Client: The target is a SnoaL-like domain-containing protein from Alphaproteobacteria.

Its sequence is: MASIRDRLNNLARDYAIAWSSGEPEAVAEFYAPDGQITINRGEPLQGRPAIAEMAKGFYAEFPDLEVRCDMMRWAGNHAIFVWTLEGHHSQTGNHVVTRGWEEWELTPDFKVQTSLGWFDADDYQRQIDGA

The starting antibody Fv is: VH: EVQLVQSGAEVKKPGASVKVSCKASGYIFTKRPIHWVRQAPGQGLEWIGGIIPKIGYPIYRRKFQGRVTMTADTSTSTVYMELSSLRSEDTAVYYCARGGRHGGFYWGQGTLVTVSS VL: DVQVTQSPSSLSASVGDRVTITCRSSQSLINFLGKNKLSWYLHKPGKAPQLLIYEGSSRESGVPDRFSGSGSGTDFTLTISSLQPEDFATYYCMQLVAGPFTFGQGTKVEIK

Structure prediction before any mutation:
């Protein structure tokens, strides 16, 4: 049986691996069936189908997308997943490297019930544009 | 002057393969992705896939997965698209297109591929 | 796949007429950064397609100002404010929000 620390560190690593796999459904499976993610105070994406579509959108932008876990911290079922996203833009060809985080509320069985994602959207767009 | 110049028309039999070239000039070849789009007679435009020349990374529409190969040769600034197991419905004009800022495509002149017995 | 449907399939108009073409998507074309990932192209037989409008409403450099794009999300319109003889062509919209990238079926504009 893995410790709570081992479970949470494995969850963060495996989530980053799922993102790097290019498989939208693999990302969505980390969420509770009714789980949600909100990105930069946008509209909440509710349920696994919507989350898979969100991931599919990132792969349309970055076919070679990679996500790395930089840090994982927690207090009970509240966690912070710090990540680096990297890829080459499918339309501009420019290399993008963006760091951000997700704030998680986890279910007892270690699924993401809610995620609040944050990154510098203006810098992300600047890198896509090559400005 | 930015240009995408494609290889000439091809006539092929069913079951054969075709390899279309797209030579880029007037810009830094590795800075922009190249996409491929086709238009069958009397039909609309259909995206086939694209390649990021800097890293040689292709992405293919699922319909073409297993039949299409895209490669980039940075020494000649040329992208190739090879389509195998040709059928009559693959008869089309094939365009290469360079990506750009804001997602617009900038196209080559097209290459007619005719598949007939 | 994202379905993109143009209307009408064809039309006839006189020089000087205002022409509108619509493009409707099966899902929103707004990416998570709020950009409309839709472009418009002009295509004449024997020539390469020409980019007119990107991101729903932004006119490409060198495109005459009689061409304009409007709309957001699922519904987009290309307007030609005063049709010119050189505008005889087939027009396509294209979505770039999700792979595979897809085009509308085209609208043929005939000048009569």
């Amino acid at each position: 049986m893995a410790s709570i620390r081992d479970r949470l560190n494995n969850l963060a690593r495996d989530y980053a691996i799922a993102w790097s796999s290019g498989e939208p459904e693999a990302v969505a499976e980390f969420y509770a069936p009714d789980g949600q993610i909100t990105i930069n105070r946008g509209e909440p994406l509710q349920g696994r189908p919507a989350i898979a579509e969100m991931a599919k959108g990132f792969y349309a932008e970055f076919p070679d997308l990679e996500v790395r876990c930089d840090m994982m911290r927690w207090a009970g079922n509240h966690a912070i997943f710090v990540w680096t996203l990297e890829g080459h833009h499918s339309q501009t060809g420019n290399h993008v490297v963006t760091r951000g985080w997700e704030e998680w509320e986890l279910t007892p069985d270690f699924k993401v019930q809610t995620s609040l994602g944050w990154f510098d959207a203006d810098d992300y767009q600047r890198q896509i544009d090559g400005a | 002057e930015v240009q995408l110049v494609q290889s000439g028309a091809e006539v092929k039999k069913p079951g054969a393969s075709v390899k279309v070239s797209c030579k880029a000039s007037g810009y830094i070849f590795t800075k922009r992705p190249i996409h491929w789009v086709r238009q069958a007679p009397g039909q609309g435009l259909e995206w086939i896939g694209g390649i990021i020349p800097k890293i040689g990374y292709p992405i293919y529409r699922r319909k073409f997965q297993g039949r299409v190969t895209m490669t980039a040769d940075t020494s000649t600034s040329t992208v190739y698209m090879e389509l195998s197991s040709l059928r009559s419905e693959d008869t089309a004009v094939y365009y290469c297109a360079r990506g750009g800022r804001h997602g617009g495509f900038y196209w080559g002149q097209g290459t007619l591929v005719t598949v007939s017995s | 796949d994202v379905q993109v449907t143009q209307s009408p399939s064809s039309l006839s108009a006189s020089v000087g007429d205002r022409v509108t073409i619509t493009c409707r998507s099966s899902q929103s074309l707004i990416n998570f950064l709020g950009k409309n990932k839709l472009s418009w192209y002009l295509h004449k037989p024997g020539k390469a397609p020409q980019l007119l409008i990107y991101e729903g409403s932004s006119r490409e450099s060198g495109v005459p100002d009689r061409f304009s794009g409007s709309g957001s999300g699922t519904d987009f319109t290309l307007t030609i404010s005063s049709l010119q003889p050189e505008d005889f062509a087939t027009y396509y919209c294209m979505q770039l929000v999700a792979g595979p990238f897809t085009f509308g079926q085209g609208t043929k504009v005939e000048i009569k």

Consultant: Computation, not experiment, lies behind every structure and every effect on binding described here.

Client: With each chain numbered sequentially, is binding enhanced by light-chain Lys35Glu?

Consultant: No, it is predicted to be greatly diminished. This CDR-L1 lysine only brushes the target's Gln125. The variant cannot be placed reliably on the target, so there are no new contacts to compare. Reversing the charge may be the trouble, but so faint a contact does not explain so large a loss.

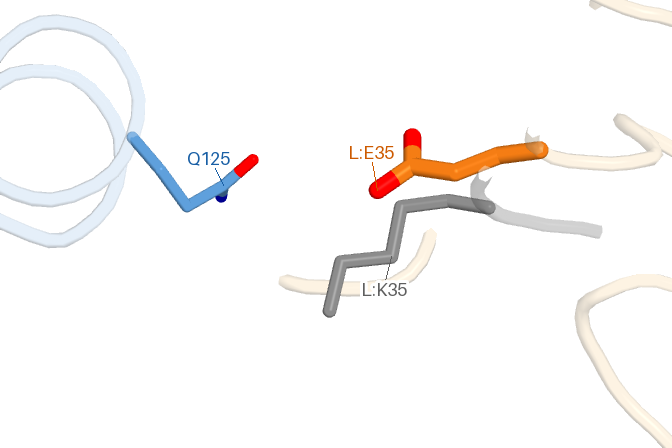
Light-chain Lys35Glu, with the old side chain in gray, the new one in orange and the target's Gln125 in blue. In every panel, a dashed line is a polar contact in that particular model; a bond that most other predictions lack is treated as absent in the text.

Client: Does heavy-chain Arg32Tyr give better affinity than the starting design has?

Consultant: No, poorer affinity is predicted. The CDR-H1 arginine lies against the target's Thr92 and hydrogen-bonds to its backbone. With tyrosine the bound arrangement is uncertain. A rigid ring probably cannot reproduce the bond made by a long, flexible donor.

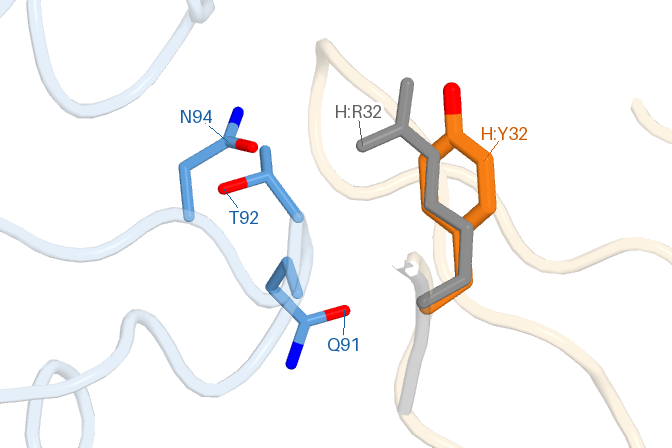
Heavy-chain Arg32Tyr beside the target's Gln91, Thr92 and Asn94.

Client: Might light-chain Gly99Trp be expected to bind more poorly?

Consultant: Yes, much poorer binding is expected. The glycine, in CDR-L3, just reaches the target's Ala60, and the tryptophan variant has no dependable bound structure. Its large double ring may not fit here in this design, though that says little about smaller side chains.

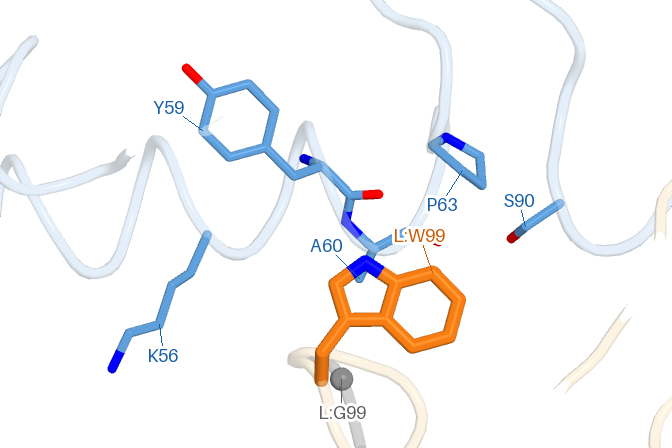
Light-chain Gly99Trp with the target's Lys56, Tyr59, Ala60, Pro63 and Ser90.

Client: Is binding enhanced by light-chain Val97Leu?

Consultant: No, predicted binding is sharply diminished. This CDR-L3 valine grazes Gly57 and Ala60 on a target helix. Leucine adds just one carbon and moves the branch point outward, yet no convincing complex emerges. The valine may matter more for the loop's shape than for direct contact.

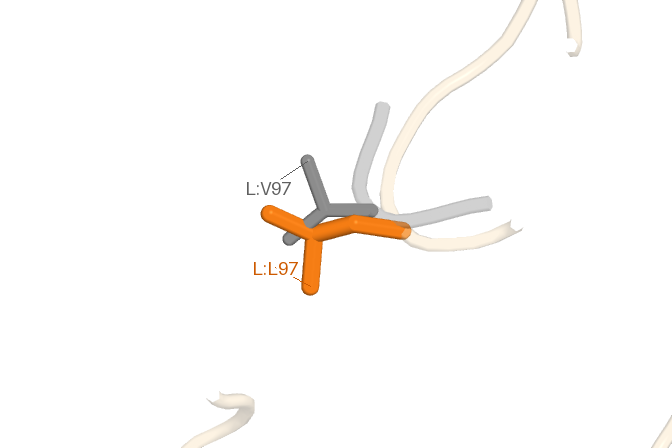
Light-chain Val97Leu, with no target residue near enough to be shown.

Client: Does tyrosine at that position, light-chain Val97Tyr, give better affinity?

Consultant: No, the computed affinity is far poorer. Valine's light contact with the helix again gives way to an unresolved binding mode. Since an aliphatic and an aromatic replacement both fare badly, I infer that the position prefers a compact, beta-branched residue.

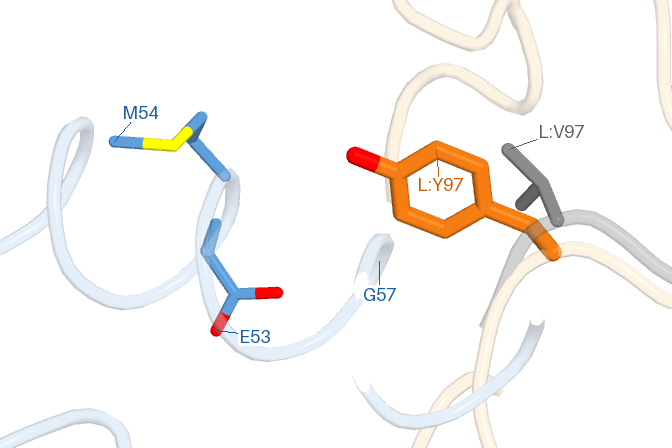
Light-chain Val97Tyr near the target's Glu53, Met54 and Gly57.

Client: The next round combines heavy-chain Pro33Val and Gly56Asp with light-chain Phe101Arg. Should that bind more poorly?

Consultant: Yes, far poorer binding is expected. Beforehand, heavy-chain Pro33 in CDR-H1 rests on the target's stretch from Ser90 to Gly93, while heavy-chain Gly56 in CDR-H2 has no lasting contact. Light-chain Phe101 in CDR-L3 skims the target's Ala60, Ser90 and Gln91. The variant's contacts cannot be read with confidence. New charges can be costly if buried, but this round cannot assign the loss to any one mutation.

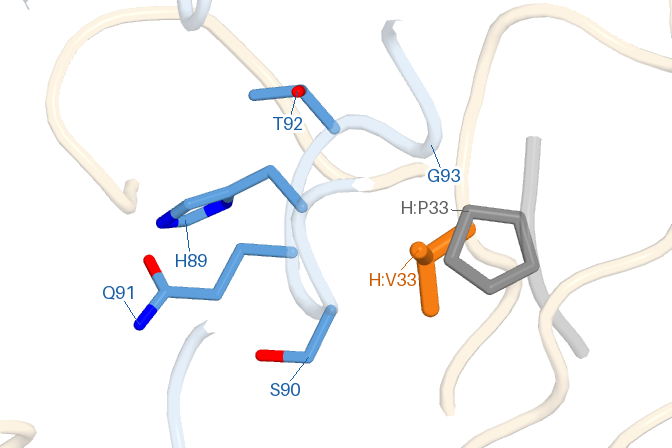
Heavy-chain Pro33Val with the target's His89 through Gly93.

Client: Is binding enhanced by light-chain Leu96Ile?

Consultant: No, it is strongly diminished in the prediction. The CDR-L3 leucine sits against the target's Gln91, whereas the isoleucine variant finds no well-defined placement. The two residues are equal in size and similarly hydrophobic, so shape is the likely issue: branching next to the backbone may spoil the fit.

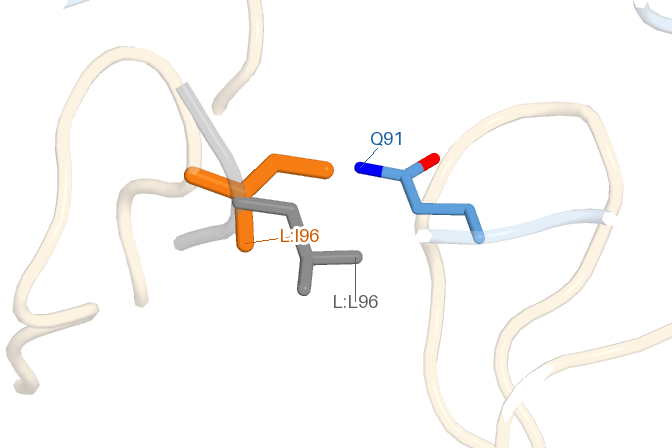
Light-chain Leu96Ile beside the target's Gln91.

Client: Does light-chain Phe101Leu, on its own, give better affinity?

Consultant: No, much poorer affinity is predicted. The ring makes only glancing contact with the target's Ala60, Ser90 and Gln91, yet with leucine the complex is no longer credible. Those contacts hardly account for it; the ring may instead support the antibody's own structure where its chains meet. The starting sequence remains the working design.

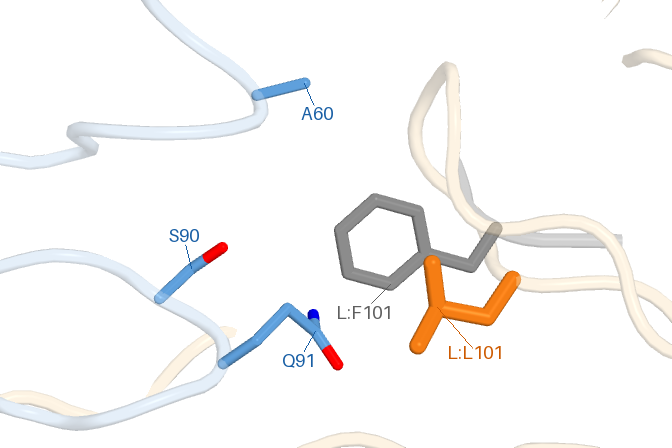
Light-chain Phe101Leu with the target's Ala60, Ser90 and Gln91.

Client: Might heavy-chain Gly100Glu be expected to bind more poorly?

Consultant: No; it is predicted to bind better. The CDR-H3 glycine shares a backbone-to-backbone hydrogen bond with the target's Gln91, which the glutamate only brushes. Hydrogen bonds also disappear between heavy-chain Arg32 and the target's Thr92, and between light-chain Asn31 and the target's Glu61. The contacts therefore do not explain the gain, but the glutamate enters the working design.

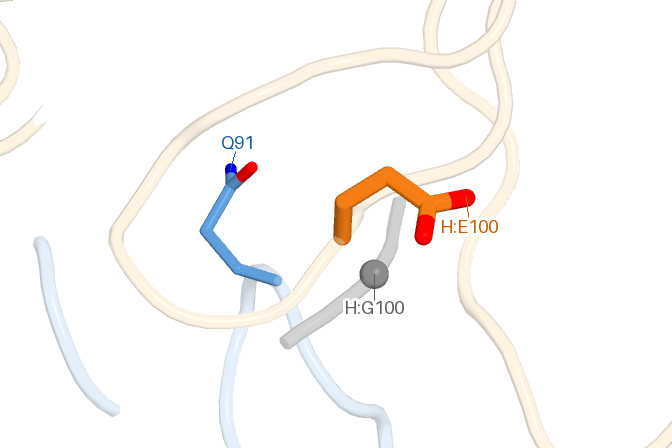
Heavy-chain Gly100Glu next to the target's Gln91.

Client: On that background, is binding enhanced by heavy-chain Pro33Val and Tyr57Asn together with light-chain Gln27Asn?

Consultant: Yes, modelled binding is enhanced. Heavy-chain Val33 covers less of the target than proline does, resting on Ser90 and Gln91, but its backbone now hydrogen-bonds to that of Gln91. Valine has the amide hydrogen that proline lacks, which plausibly allows this. Heavy-chain Asn57, in CDR-H2, gives up tyrosine's contact with the target's Pro63 and Asp64, including a hydrogen bond to the Pro63 backbone. Light-chain position 27, in CDR-L1, grazes the target's Glu53 either way.

Elsewhere, heavy-chain Arg32 gains a backbone-to-backbone bond with the target's Thr92, heavy-chain His35 bonds to its Gln91, and heavy-chain Ile52 meets its Gly93. All three mutations carry forward, and none can take sole credit. Pro33Val also belongs to the earlier losing combination, so a group's result is no verdict on each member.

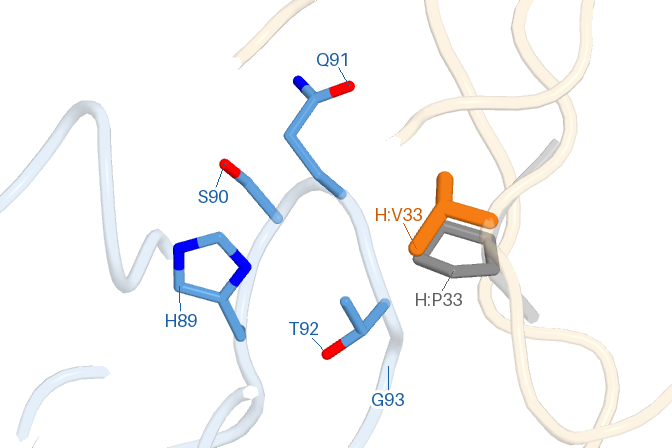
Heavy-chain Pro33Val alongside the target's His89, Ser90, Gln91, Thr92 and Gly93.

Client: Do heavy-chain Val33Phe and Ile59Val, plus light-chain Gly99Ala, give better affinity than the working design has?

Consultant: No, predicted affinity is poorer. Heavy-chain Phe33 still meets the target's Ser90 and Gln91 and reaches its Pro63, but loses the backbone bond to Gln91. Heavy-chain Val59 in CDR-H2 keeps isoleucine's contact with Pro63, and light-chain Ala99, like glycine, scarcely meets the target's Ala60.

Heavy-chain Lys31 gains a backbone bond to the target's Gly93, while heavy-chain Arg101 loses a salt bridge to its Asp129. The bulky ring may shift CDR-H1, but the three effects cannot be separated. None of these mutations is kept.

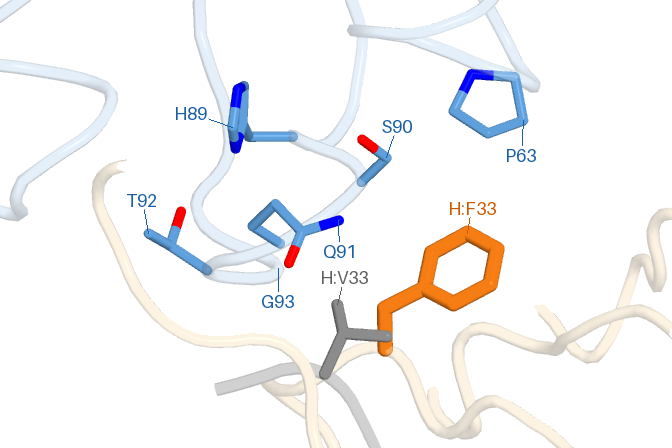
Heavy-chain Val33Phe with the target's Pro63 and His89 through Gly93.

Client: Would you expect heavy-chain Arg101Pro to bind more poorly?

Consultant: No; better binding is expected. The CDR-H3 arginine lies against the target's Asp129 and forms that salt bridge, whereas proline settles onto the target's Thr92. Heavy-chain Glu100 and Gly104 also gain hydrogen bonds from their backbones to the target's Gln91. Proline restricts the backbone and may hold the loop in a shape that suits Gln91, apparently outweighing the lost charge pair. It joins the working design.

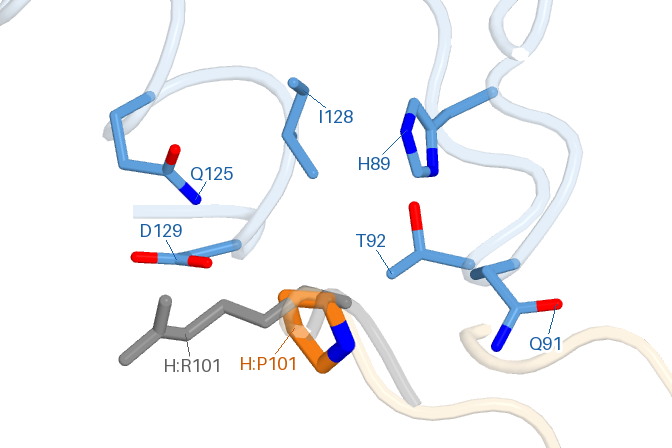
Heavy-chain Arg101Pro among target residues including Gln91, Thr92, Ile128 and Asp129.

Client: Is binding enhanced by restoring glutamine with light-chain Asn27Gln?

Consultant: No, it is predicted to be essentially unaltered. The longer glutamine makes fuller contact with the target's Glu53 than asparagine does, to no evident benefit. That suggests this position contributes little to the earlier three-mutation gain. Asparagine stays.

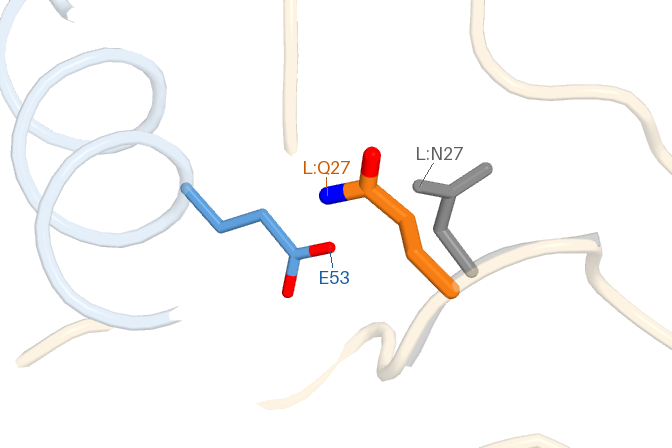
Light-chain Asn27Gln beside the target's Glu53.

Client: Does light-chain Gly99Phe give better affinity than the working design has?

Consultant: Yes, the computed affinity is better. Where glycine just reaches the target's Ala60, phenylalanine lies across Tyr59, Ala60 and Pro63, a largely nonpolar patch that should suit a flat ring. Heavy-chain His35 also picks up a hydrogen bond to the backbone of the target's Ser90. Tryptophan's poor showing here may reflect its greater bulk, but it sits in a different background, so size is not isolated. Phenylalanine is kept.

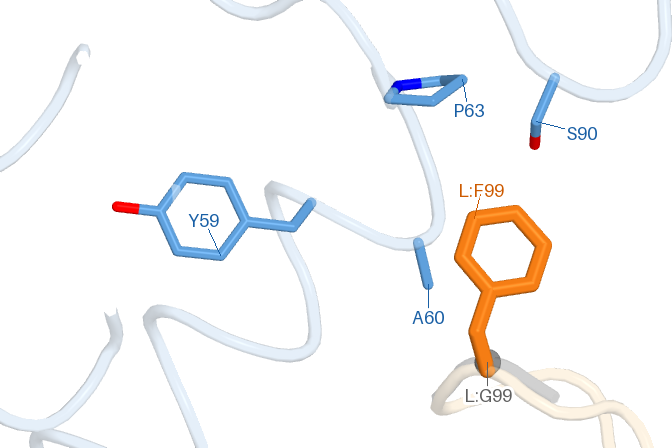
Light-chain Gly99Phe with the target's Tyr59, Ala60, Pro63 and Ser90.

Client: Might heavy-chain Lys31Gln bind more poorly?

Consultant: No; predicted binding is similar. The CDR-H1 lysine skims the target's Thr92, Asn94 and Gly130, and glutamine skims only the first two. The charge seems dispensable at this loosely engaged position. The working design keeps lysine.

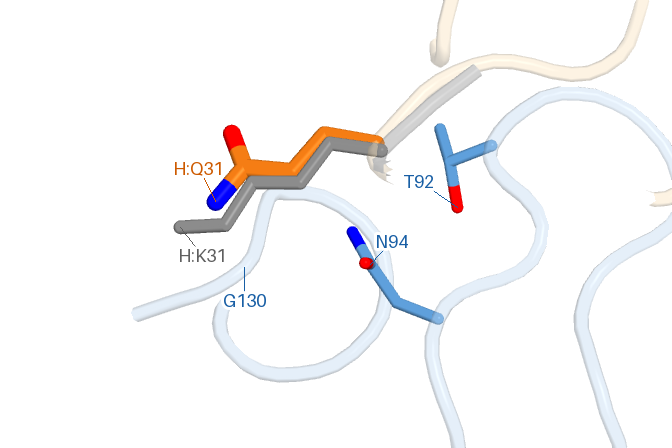
Heavy-chain Lys31Gln near the target's Thr92, Asn94 and Gly130.

Client: Which design ranks highest overall?

Consultant: The one with heavy-chain Pro33Val, Tyr57Asn, Gly100Glu and Arg101Pro, and light-chain Gln27Asn and Gly99Phe. It is predicted to bind far better than the start, and its interface is modelled with confidence.

Its sequence is: VH: EVQLVQSGAEVKKPGASVKVSCKASGYIFTKRVIHWVRQAPGQGLEWIGGIIPKIGNPIYRRKFQGRVTMTADTSTSTVYMELSSLRSEDTAVYYCARGEPHGGFYWGQGTLVTVSS VL: DVQVTQSPSSLSASVGDRVTITCRSSNSLINFLGKNKLSWYLHKPGKAPQLLIYEGSSRESGVPDRFSGSGSGTDFTLTISSLQPEDFATYYCMQLVAFPFTFGQGTKVEIK

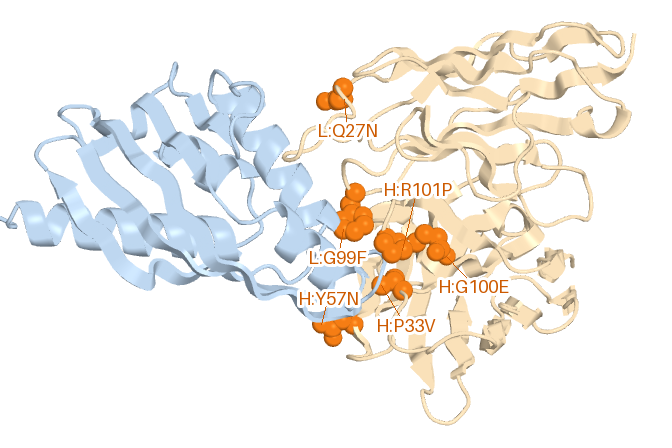
The whole final complex, with the target in pale blue, the binder in pale orange and the side chains that differ from the start as orange spheres.

Client: What does this target want from a binder?

Consultant: The predictions favor a close hold on the target's loop from Ser90 to Thr92, especially Gln91, largely through the binder's backbone. Heavy-chain Arg32, Val33, Glu100 and Gly104 supply those hydrogen bonds, helped by the side chain of heavy-chain His35. That points to a compact residue with a free backbone amide at heavy-chain position 33, and proline at heavy-chain position 101.

Around that loop, they favor hydrophobic contact. Light-chain Phe99 covers the target's Tyr59, Ala60 and Pro63, while light-chain Phe32 and Leu33 between them meet its Phe58, Phe119 and Tyr124. Heavy-chain Ile52, Ile55 and Ile59 rest on the target's Gly93, His88 and Pro63 respectively, and light-chain Lys37 adds a salt bridge to its Glu61. Most of these surrounding positions are supported only by the modelled contacts.

The predictions also favor keeping light-chain Lys35, Leu96, Val97 and Phe101, where the replacements tried are very costly despite modest contacts. They argue against tyrosine at heavy-chain position 32 and tryptophan at light-chain position 99, at least in the starting background, and more tentatively against a bulky ring at heavy-chain position 33.